Nanobody mutations at the surface of a phage protein

The nanobody covers a patch of the target, a phage protein, made of strands, their adjoining loops and the edge of a helix. Hydrophobic side chains lie among charged and polar ones across this surface. All structures and effects described here are computed, and none comes from a binding measurement.

Target sequence, possibly a single domain: MNNTIENVKITKTFLGREDHGILTCYLTVEGYGFGVSIGGYCLDKYDEHKKKRVAFHKSFELIDRILEVAGANSWEELQGKYIRVKSNGFGGRVTKIGNLIKDDWLDFDTFFKEETDE

Starting nanobody: EVKLVESGGGLVQPGGSLRLSCAASGSSFIFALMGWYRQTPGKQRDLVADIFVEGNAHYGDSVKGRFTISRDNTKNTVYLQMNSLKPEDTAVYYCYGVSYDQTIYWGQGTQVTVSS

This is the structural model for those sequences.
């Protein structure tokens, strides 16, 4: 399994509603031979009983982790920050973002795994 | 005024070893992260390895198991031990360091050539 680590600059961010009101966030990053938007994650969820989209507690946690990993105090401060990314080779999907000062990573694949409330 | 100076590059036969060093001068601070990129002519830079002040290290897949990164925080110096060198390891190796204010510093590069 091949993973590529790159140190990249956040050049653009989004946090808001897209696609008929779905709450979404993403980062656009640039590095040597690497430019990609990371995210596009749905930050709310549809409740079948209420027939509408409702709050999802992991959304706040995701935003908080992104800020922590980037060393930013607000979403608006993300642009211009450097972070680390892990992907599956050139052109592979970015699976993790990391901090440049501490060995601290956010793993998107494991972050969104369903956890049973018990 | 901070300057990263690489040394230890050169010509070596396949299967041989080299040790690169990179020392910071003009710095009154310790880098949070230090490491190495390499670039082959006509190709993109690749991360070779880097290491945090605490000693946590990360390696590119093509060098894992053959290269070892280490650092001496008292000398603000990073080292790359390169064993079992292959022709595809031929590149300019660039040292870099990241300060705690997240500024990235680069060295001028040192040539490593692996050829019989």
């Amino acid at each position: 399994m091949n993973n590529t680590i790159e140190n990249v600059k956040i050049t653009k961010t989004f946090l808001g509603r897209e696609d008929h009101g779905i709450l979404t966030c993403y980062l656009t990053v640039e590095g040597y031979g690497f430019g990609v938007s990371i995210g596009g994650y749905c930050l709310d969820k549809y409740d079948e009983h209420k027939k509408k989209r409702v709050a999802f507690h992991k959304s706040f946690e995701l935003i908080d982790r992104i800020l922590e990993v980037a060393g930013a105090n607000s979403w608006e401060e993300l642009q211009g920050k450097y972070i680390r990314v892990k992907s599956n080779g050139f052109g592979g999907r970015v699976t993790k973002i990391g901090n440049l000062i501490k060995d601290d990573w956010l793993d998107f694949d494991t972050f969104f795994k369903e956890e049973t409330d018990e | 005024e901070v300057k990263l100076v690489e040394s230890g590059g050169g010509l070596v036969q396949p299967g041989g070893s080299l040790r690169l060093s990179c020392a910071a001068s003009g710095s009154s601070f310790i880098f949070a992260l230090m490491g190495w990129y390499r670039q082959t002519p006509g190709k993109q830079r690749d991360l070779v390895a880097d290491i945090f002040v605490e000693g946590n290290a990360h390696y590119g897949d093509s060098v894992k198991g053959r290269f070892t990164i280490s650092r001496d925080n008292t000398k603000n110096t990073v080292y790359l031990q390169m064993n079992s060198l292959k022709p595809e390891d031929t590149a300019v190796y660039y040292c870099y360091g990241v300060s705690y204010d997240q500024t990235i510093y680069w060295g001028q590069g040192t040539q490593v050539t692996v050829s019989s």

Numbering runs sequentially along each chain and follows no antibody scheme. Each trial mutates the working design, the best nanobody so far.

Trial 1 makes F52L+Y96D+S99I. Binder Phe52, in CDR2, rests against target Arg84 and the Leu100 to Asp103 loop. In CDR3, Tyr96 hydrogen-bonds to target Asn7 and Ser99 grazes target Ile101. The set is predicted to impair binding greatly. No reliable binding mode emerges, and no single mutation can be blamed.

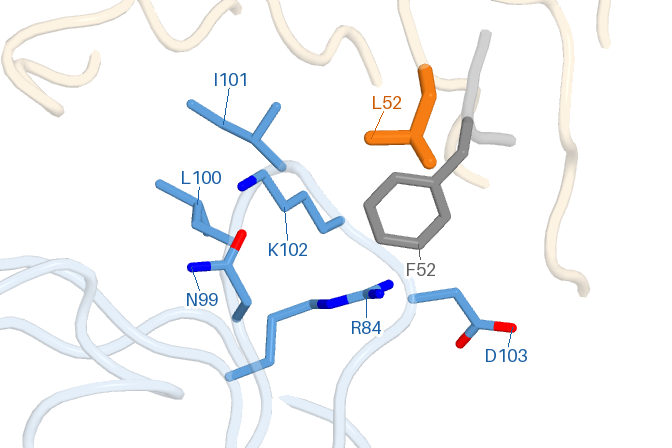
F52L near target Arg84 and Ile101, with the old side chain gray, the new one orange and target residues blue. Throughout, dashed lines are the polar contacts of just the one model drawn; some don't hold up in repeat predictions, and the text doesn't count them.

Trial 2 makes H58Q+Q102L+I104K. CDR2 His58 touches target Ile5 and Trp105 and hydrogen-bonds to Asp103, while CDR3 Gln102 and Ile104 meet target Ile101 and Tyr82, respectively. The mutations are expected to reduce affinity sharply. The nanobody's placement becomes uncertain, possibly because both loops lose packing.

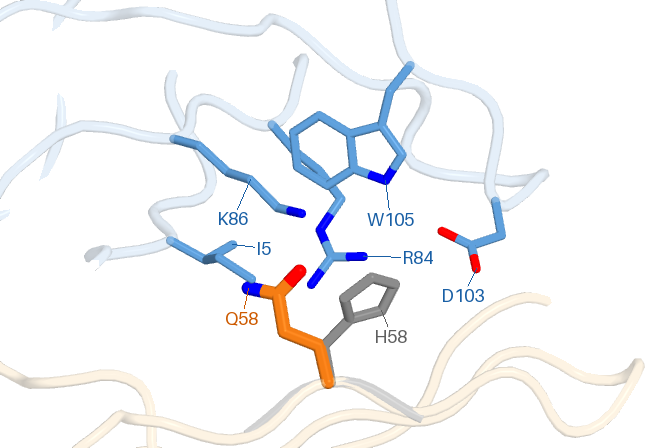
H58Q, overlaid on the earlier pose, near target Ile5, Asp103 and Trp105.

Trial 3, A32V+F52Y+N56R, alters binder Phe52 along with CDR1 Ala32, which touches target Ile101, and CDR2 Asn56, which hydrogen-bonds to target Asp103. It is predicted to be strongly deleterious. The complex is poorly defined, but the larger side chains may crowd the target loop.

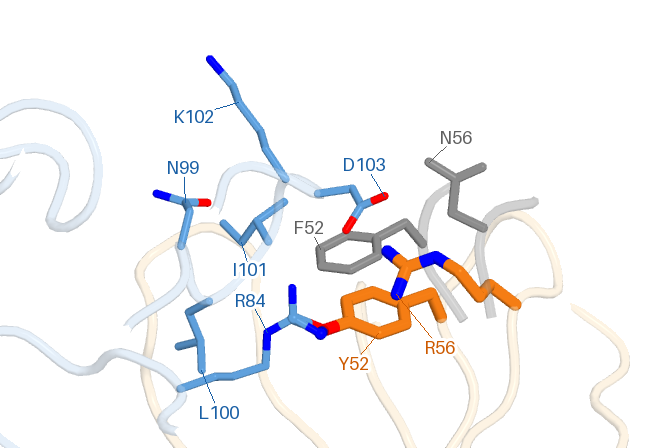
F52Y+N56R beside target Ile101 and Asp103.

Trial 4, L33K+F52I+S99F, changes binder Phe52 and Ser99 together with CDR1 Leu33, which brushes target Arg84 and Leu100. It is predicted to impair binding severely. No dependable structure results, although the lost ring and a positive charge near target Arg84 are plausible causes.

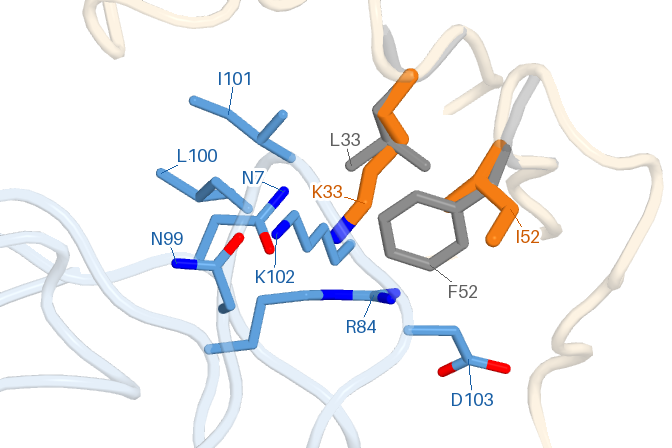
L33K+F52I, overlaid on the earlier pose, near target Arg84 and Leu100.

Trial 5, L33R+F52Y+Y96R, replaces side chains that meet target Arg84, the Ile101 loop and Asn7. It is expected to reduce affinity greatly. The binding mode is unresolved, and the added arginines may be repelled by target Arg84.

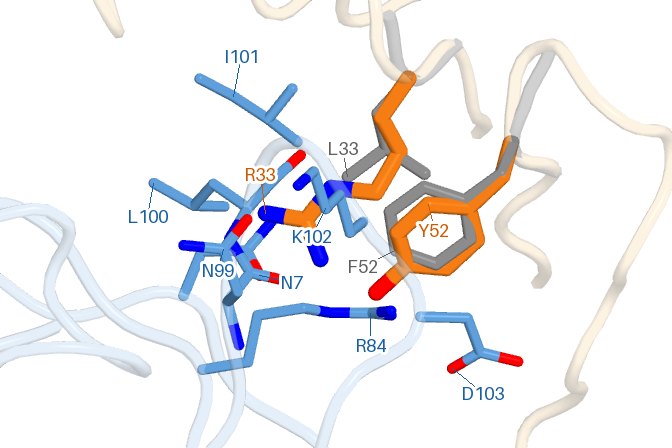
L33R+F52Y, overlaid on the earlier pose, near target Asn7 and Arg84.

Trial 6 makes D50Q in CDR2, where Asp50 forms a salt bridge with target Arg84. This mutation alone is predicted to be strongly deleterious. Neutral glutamine cannot form the ion pair, and the lack of a credible complex suggests that the bridge anchors the nanobody.

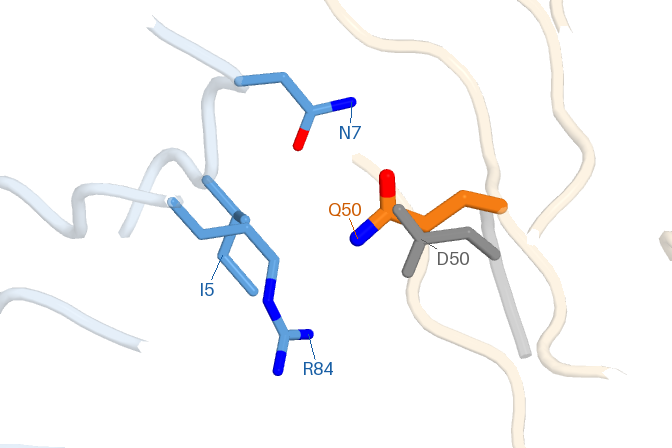
D50Q near target Asn7 and Arg84.

Trial 7 makes Y59L+S99E+Q102W. CDR2 Tyr59 has no consistent target contact, while binder Ser99 grazes target Ile101 and binder Gln102 lies against it. The set is predicted to improve binding and becomes the working design. Binder Trp102 spreads over target Ala70, Gly71, Asn99, Leu100 and Ile101, although framework Tyr37 loses its hydrogen bonds to target Glu6 and Asn7. The other mutations add no contacts of their own, so burial of the broad indole is a likely explanation, though it is not tested alone.

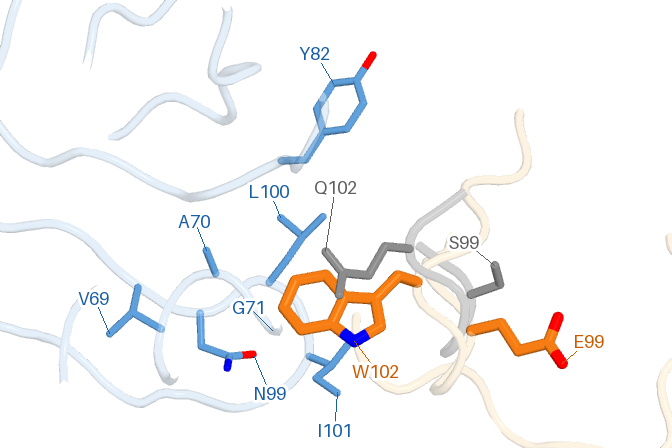
S99E+Q102W near target Ala70, Gly71 and Ile101.

Trial 8, F52K, replaces the ring lying against target Arg84 and the Ile101 loop. It is expected to reduce affinity sharply. No clear pose remains, perhaps because lysine lacks a flat face and brings positive charge near target Arg84 and Lys102.

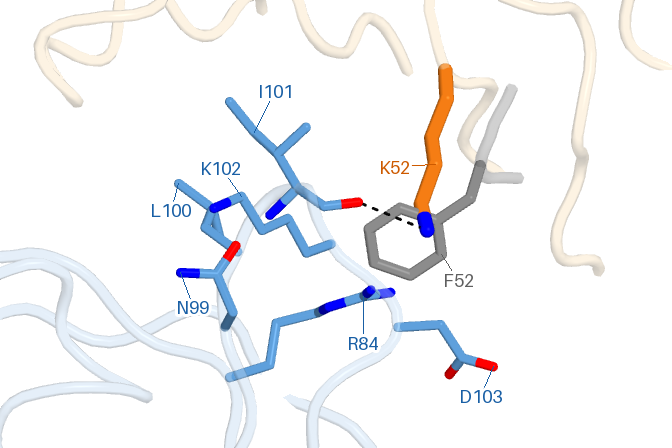
F52K near target Arg84 and Lys102.

Trial 9, H58Y, replaces the histidine that touches target Ile5 and hydrogen-bonds to Asp103. It is expected to enhance affinity and is carried forward. The tyrosine still touches target Ile5 and now bonds to its backbone instead of to Asp103. A longer aromatic side chain with a hydroxyl may fit this strand better.

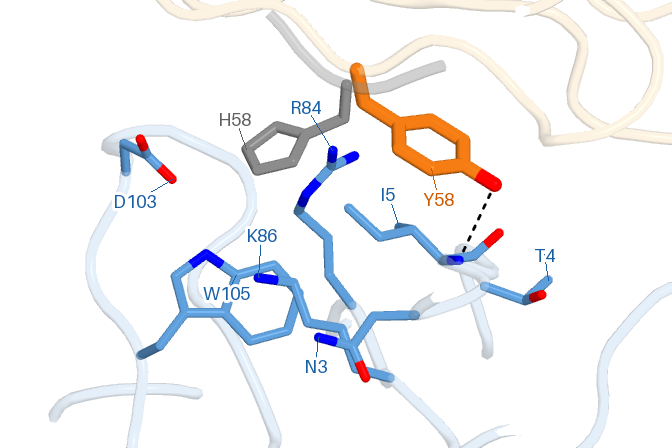
H58Y beside target Ile5 and Asp103.

Trial 10, F52R, again changes the ring that covers target Arg84 and Leu100 to Asp103. It is predicted to impair binding greatly. The arginine hydrogen-bonds to the backbone of target Asn99, Ile101 and Lys102, but sits close to target Arg84. Repulsion and lost aromatic packing probably outweigh the new bonds.

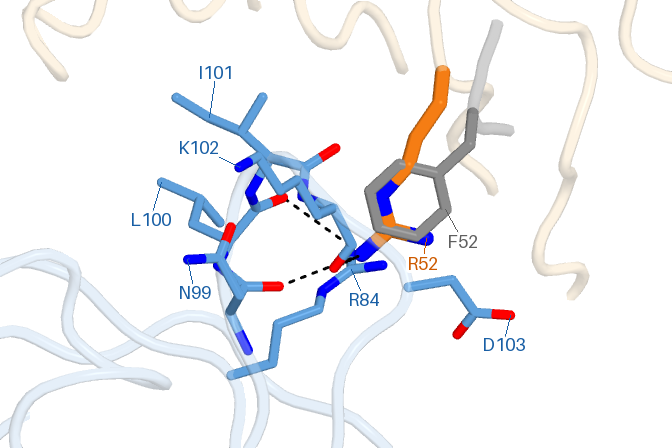
F52R near target Arg84, Asn99, Ile101 and Lys102.

Trial 11 makes D50Y+Y58R+Y100R. Binder Asp50 pairs with target Arg84, binder Tyr58 meets target Ile5, and CDR3 Tyr100 leans on target Ile101. The combination is predicted to be highly deleterious. It yields no trustworthy complex, and trial 6 suggests that losing the salt bridge could suffice.

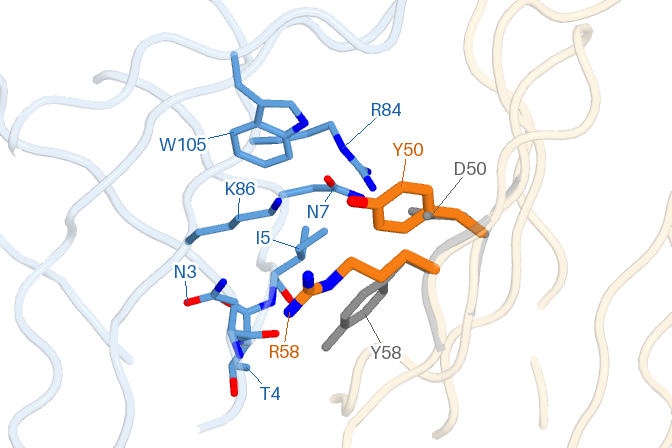
D50Y+Y58R, overlaid on the earlier pose, near target Ile5 and Arg84.

Trial 12, I104W, enlarges the CDR3 residue touching target Tyr82. It is predicted to be roughly neutral and is not kept. The tryptophan reaches target Asn7 and Leu100 as well, so the contacts do not explain the absence of a gain.

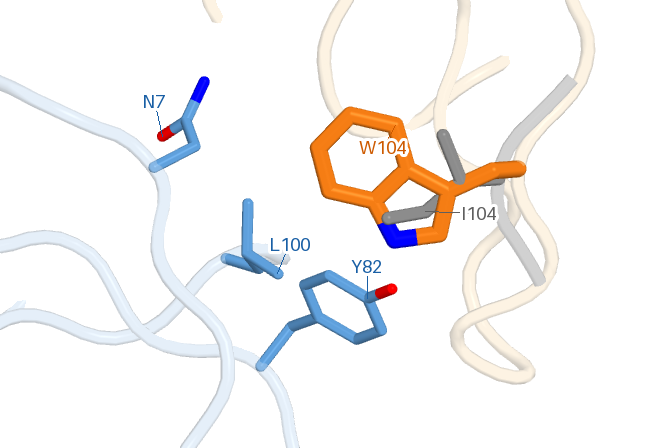
I104W among target Asn7, Tyr82 and Leu100.

Trial 13 makes Y58N+E99S+W102Q. Binder Tyr58 bonds to target Ile5, binder Glu99 skims target Ile101, and binder Trp102 spans the helix edge and loop. The set is expected to reduce affinity greatly. The asparagine lacks the backbone bond, and the glutamine only brushes target Ala70, Tyr82 and Ile101. The loss of either ring, or both, may be responsible.

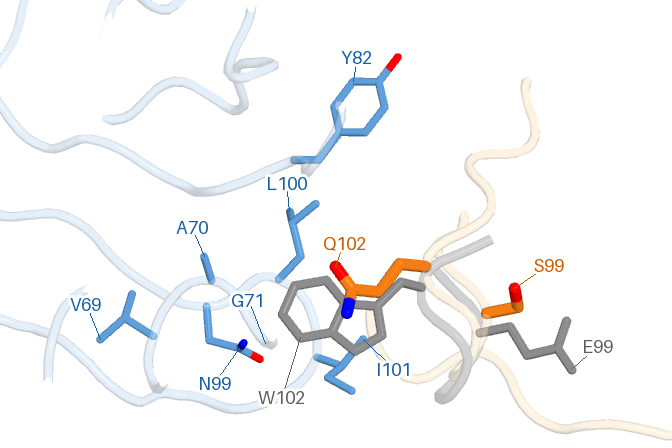
E99S+W102Q near target Ala70, Tyr82 and Ile101.

Trial 14 makes L59Y+E99S+I104W. Binder Leu59 has no consistent partner, binder Glu99 skims target Ile101, and binder Ile104 meets target Tyr82. The set is predicted to be beneficial and becomes the working design. Binder Trp104 again touches target Asn7, Tyr82 and Leu100. Binder Tyr58 trades its backbone bond for one to target Asp103 and reaches Lys86, while the backbone of framework Leu47 bonds to target Asn3. Since I104W alone appears neutral, the gain may come from restoring binder Tyr59 or Ser99, or from the combination.

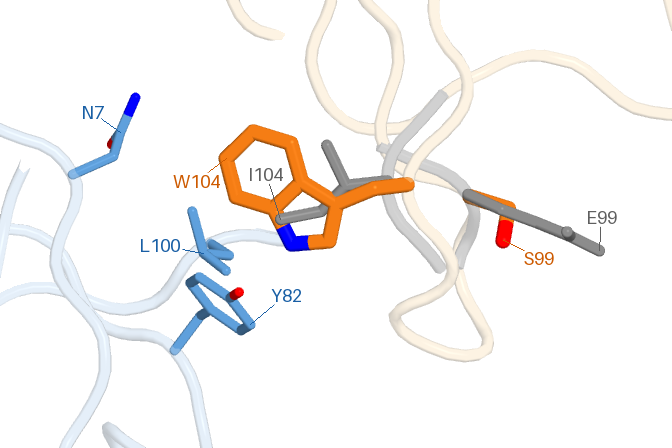
E99S+I104W with target Asn7, Tyr82 and Leu100.

Trial 15 makes F52M+Y59F+Y100F. Binder Phe52 and Tyr100 both touch target Ile101, and binder Tyr59 lightly meets target Ile5. The set is predicted to impair binding severely. The pose is uncertain, and flexible methionine may be a poor substitute for the ring, though the lost hydroxyls could also matter.

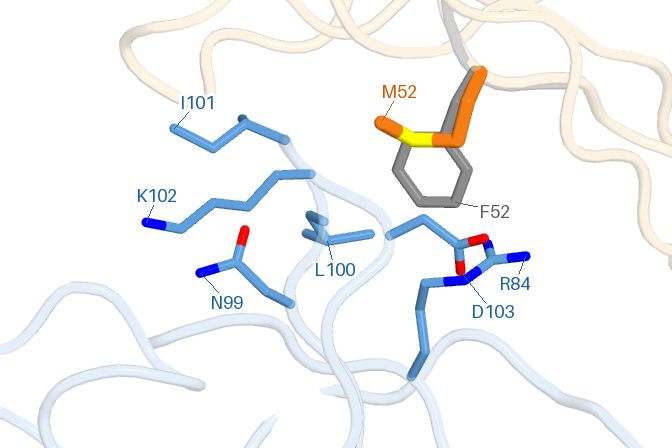
F52M, overlaid on the earlier pose, near target Arg84 and Ile101.

Trial 16, Y58T, replaces a tyrosine that touches target Ile5 and Lys86 and hydrogen-bonds to Asp103 and Trp105. It is expected to reduce affinity steeply. No convincing complex forms in the model, probably because threonine is too short to span these partners.

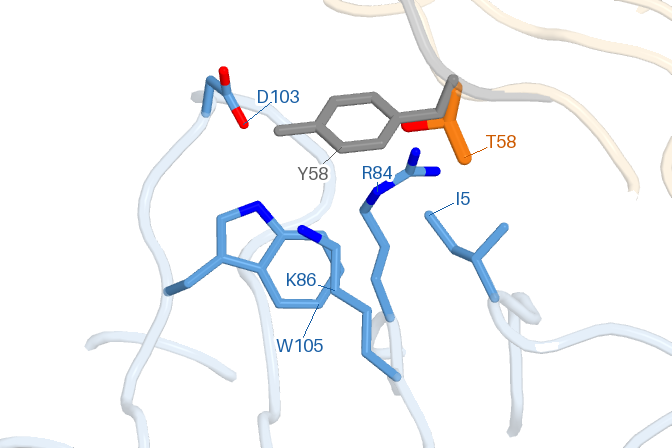
Y58T, overlaid on the earlier pose, near target Ile5, Asp103 and Trp105.

Trial 17, W104E, replaces the indole lying against target Asn7, Tyr82 and Leu100. It is predicted to be strongly deleterious. The placement is unreliable, but a carboxylate would probably be costly to bury on this partly hydrophobic patch.

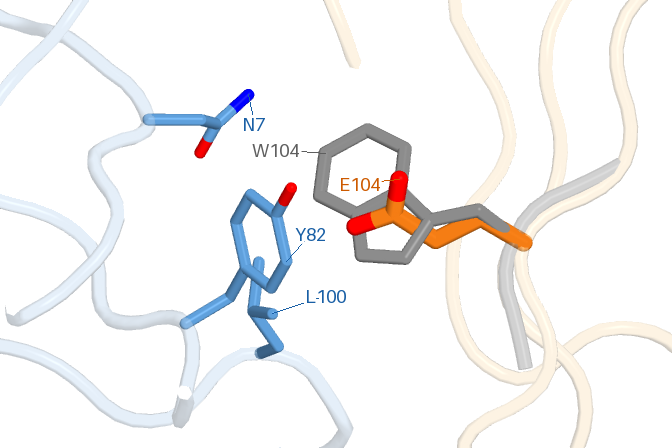
W104E, overlaid on the earlier pose, near target Tyr82 and Leu100.

Trial 18, Y58H+Y59F+Y96F, changes the tyrosines that respectively bond to target Asp103 and Trp105, graze Ile5 and bond to Asn7. It is predicted to impair binding greatly. The histidine retains only target Ile5, binder Phe96 scarcely reaches target Asn7, and framework Leu47 and Asp61 lose hydrogen bonds near the target's N-terminus. The combined loss of polar contacts is a likely cause.

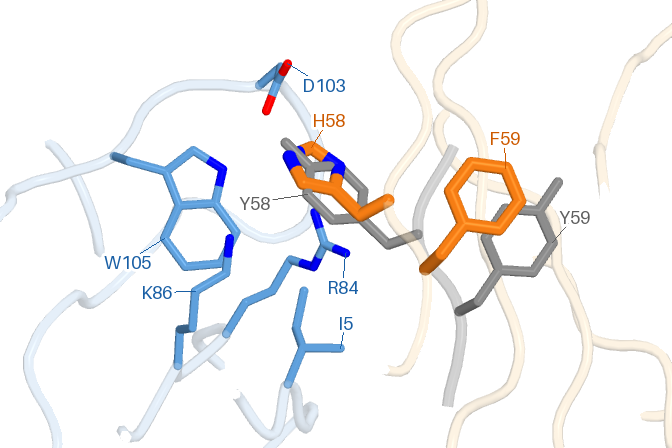
Y58H+Y59F near target Ile5, Asp103 and Trp105.

Trial 19, F52D, replaces the ring against target Arg84 and Leu100 to Asp103. It is expected to reduce affinity sharply, and no stable binding mode is found. Negative charge is thus disfavored like positive charge, which suggests that the ring's packing is what matters here.

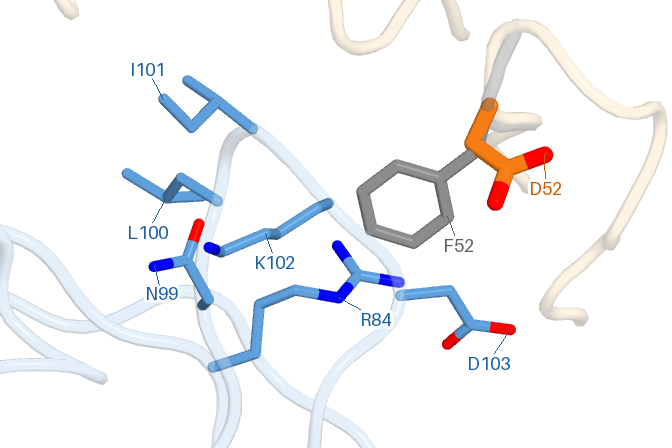
F52D, overlaid on the earlier pose, near target Arg84 and Asp103.

The best design comes from trial 14 and differs from the start by H58Y+Q102W+I104W. Together these mutations are predicted to improve binding greatly, and the interface is modelled with confidence.

Final nanobody: EVKLVESGGGLVQPGGSLRLSCAASGSSFIFALMGWYRQTPGKQRDLVADIFVEGNAYYGDSVKGRFTISRDNTKNTVYLQMNSLKPEDTAVYYCYGVSYDWTWYWGQGTQVTVSS

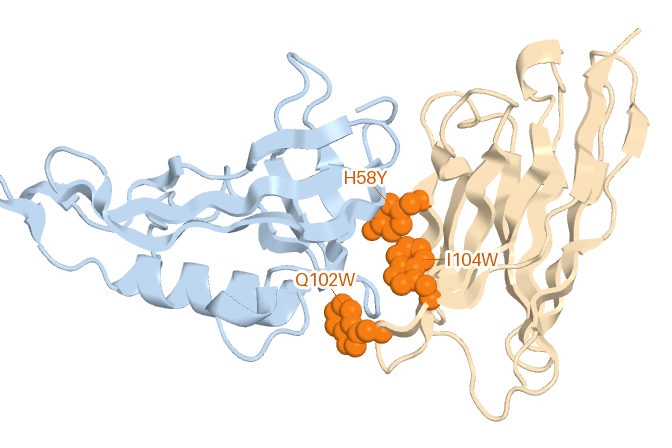
The final complex, with the target pale blue, the nanobody pale orange and the H58Y+Q102W+I104W side chains as orange spheres.

The predictions favor a binder that pairs a charge with target Arg84 and covers the surrounding surface with aromatic rings. In CDR2, that means Asp50 for the salt bridge, Phe52 against the target's Ile101 loop, and Tyr58 spanning target Ile5, Asp103 and Trp105. In CDR3, they favor Trp102 across target Ala70 and Ile101, and Tyr96 bonded to target Asn7, although neither position is tested alone. Binder Trp104 fits over target Tyr82 and Leu100, with a predicted gain only alongside other mutations.

The predictions disfavor neutralizing binder position 50, shortening 58, placing a charge at 104 or bringing positive charge near target Arg84. Every variant that replaces binder Phe52 is predicted to bind far worse, even when it gains hydrogen bonds.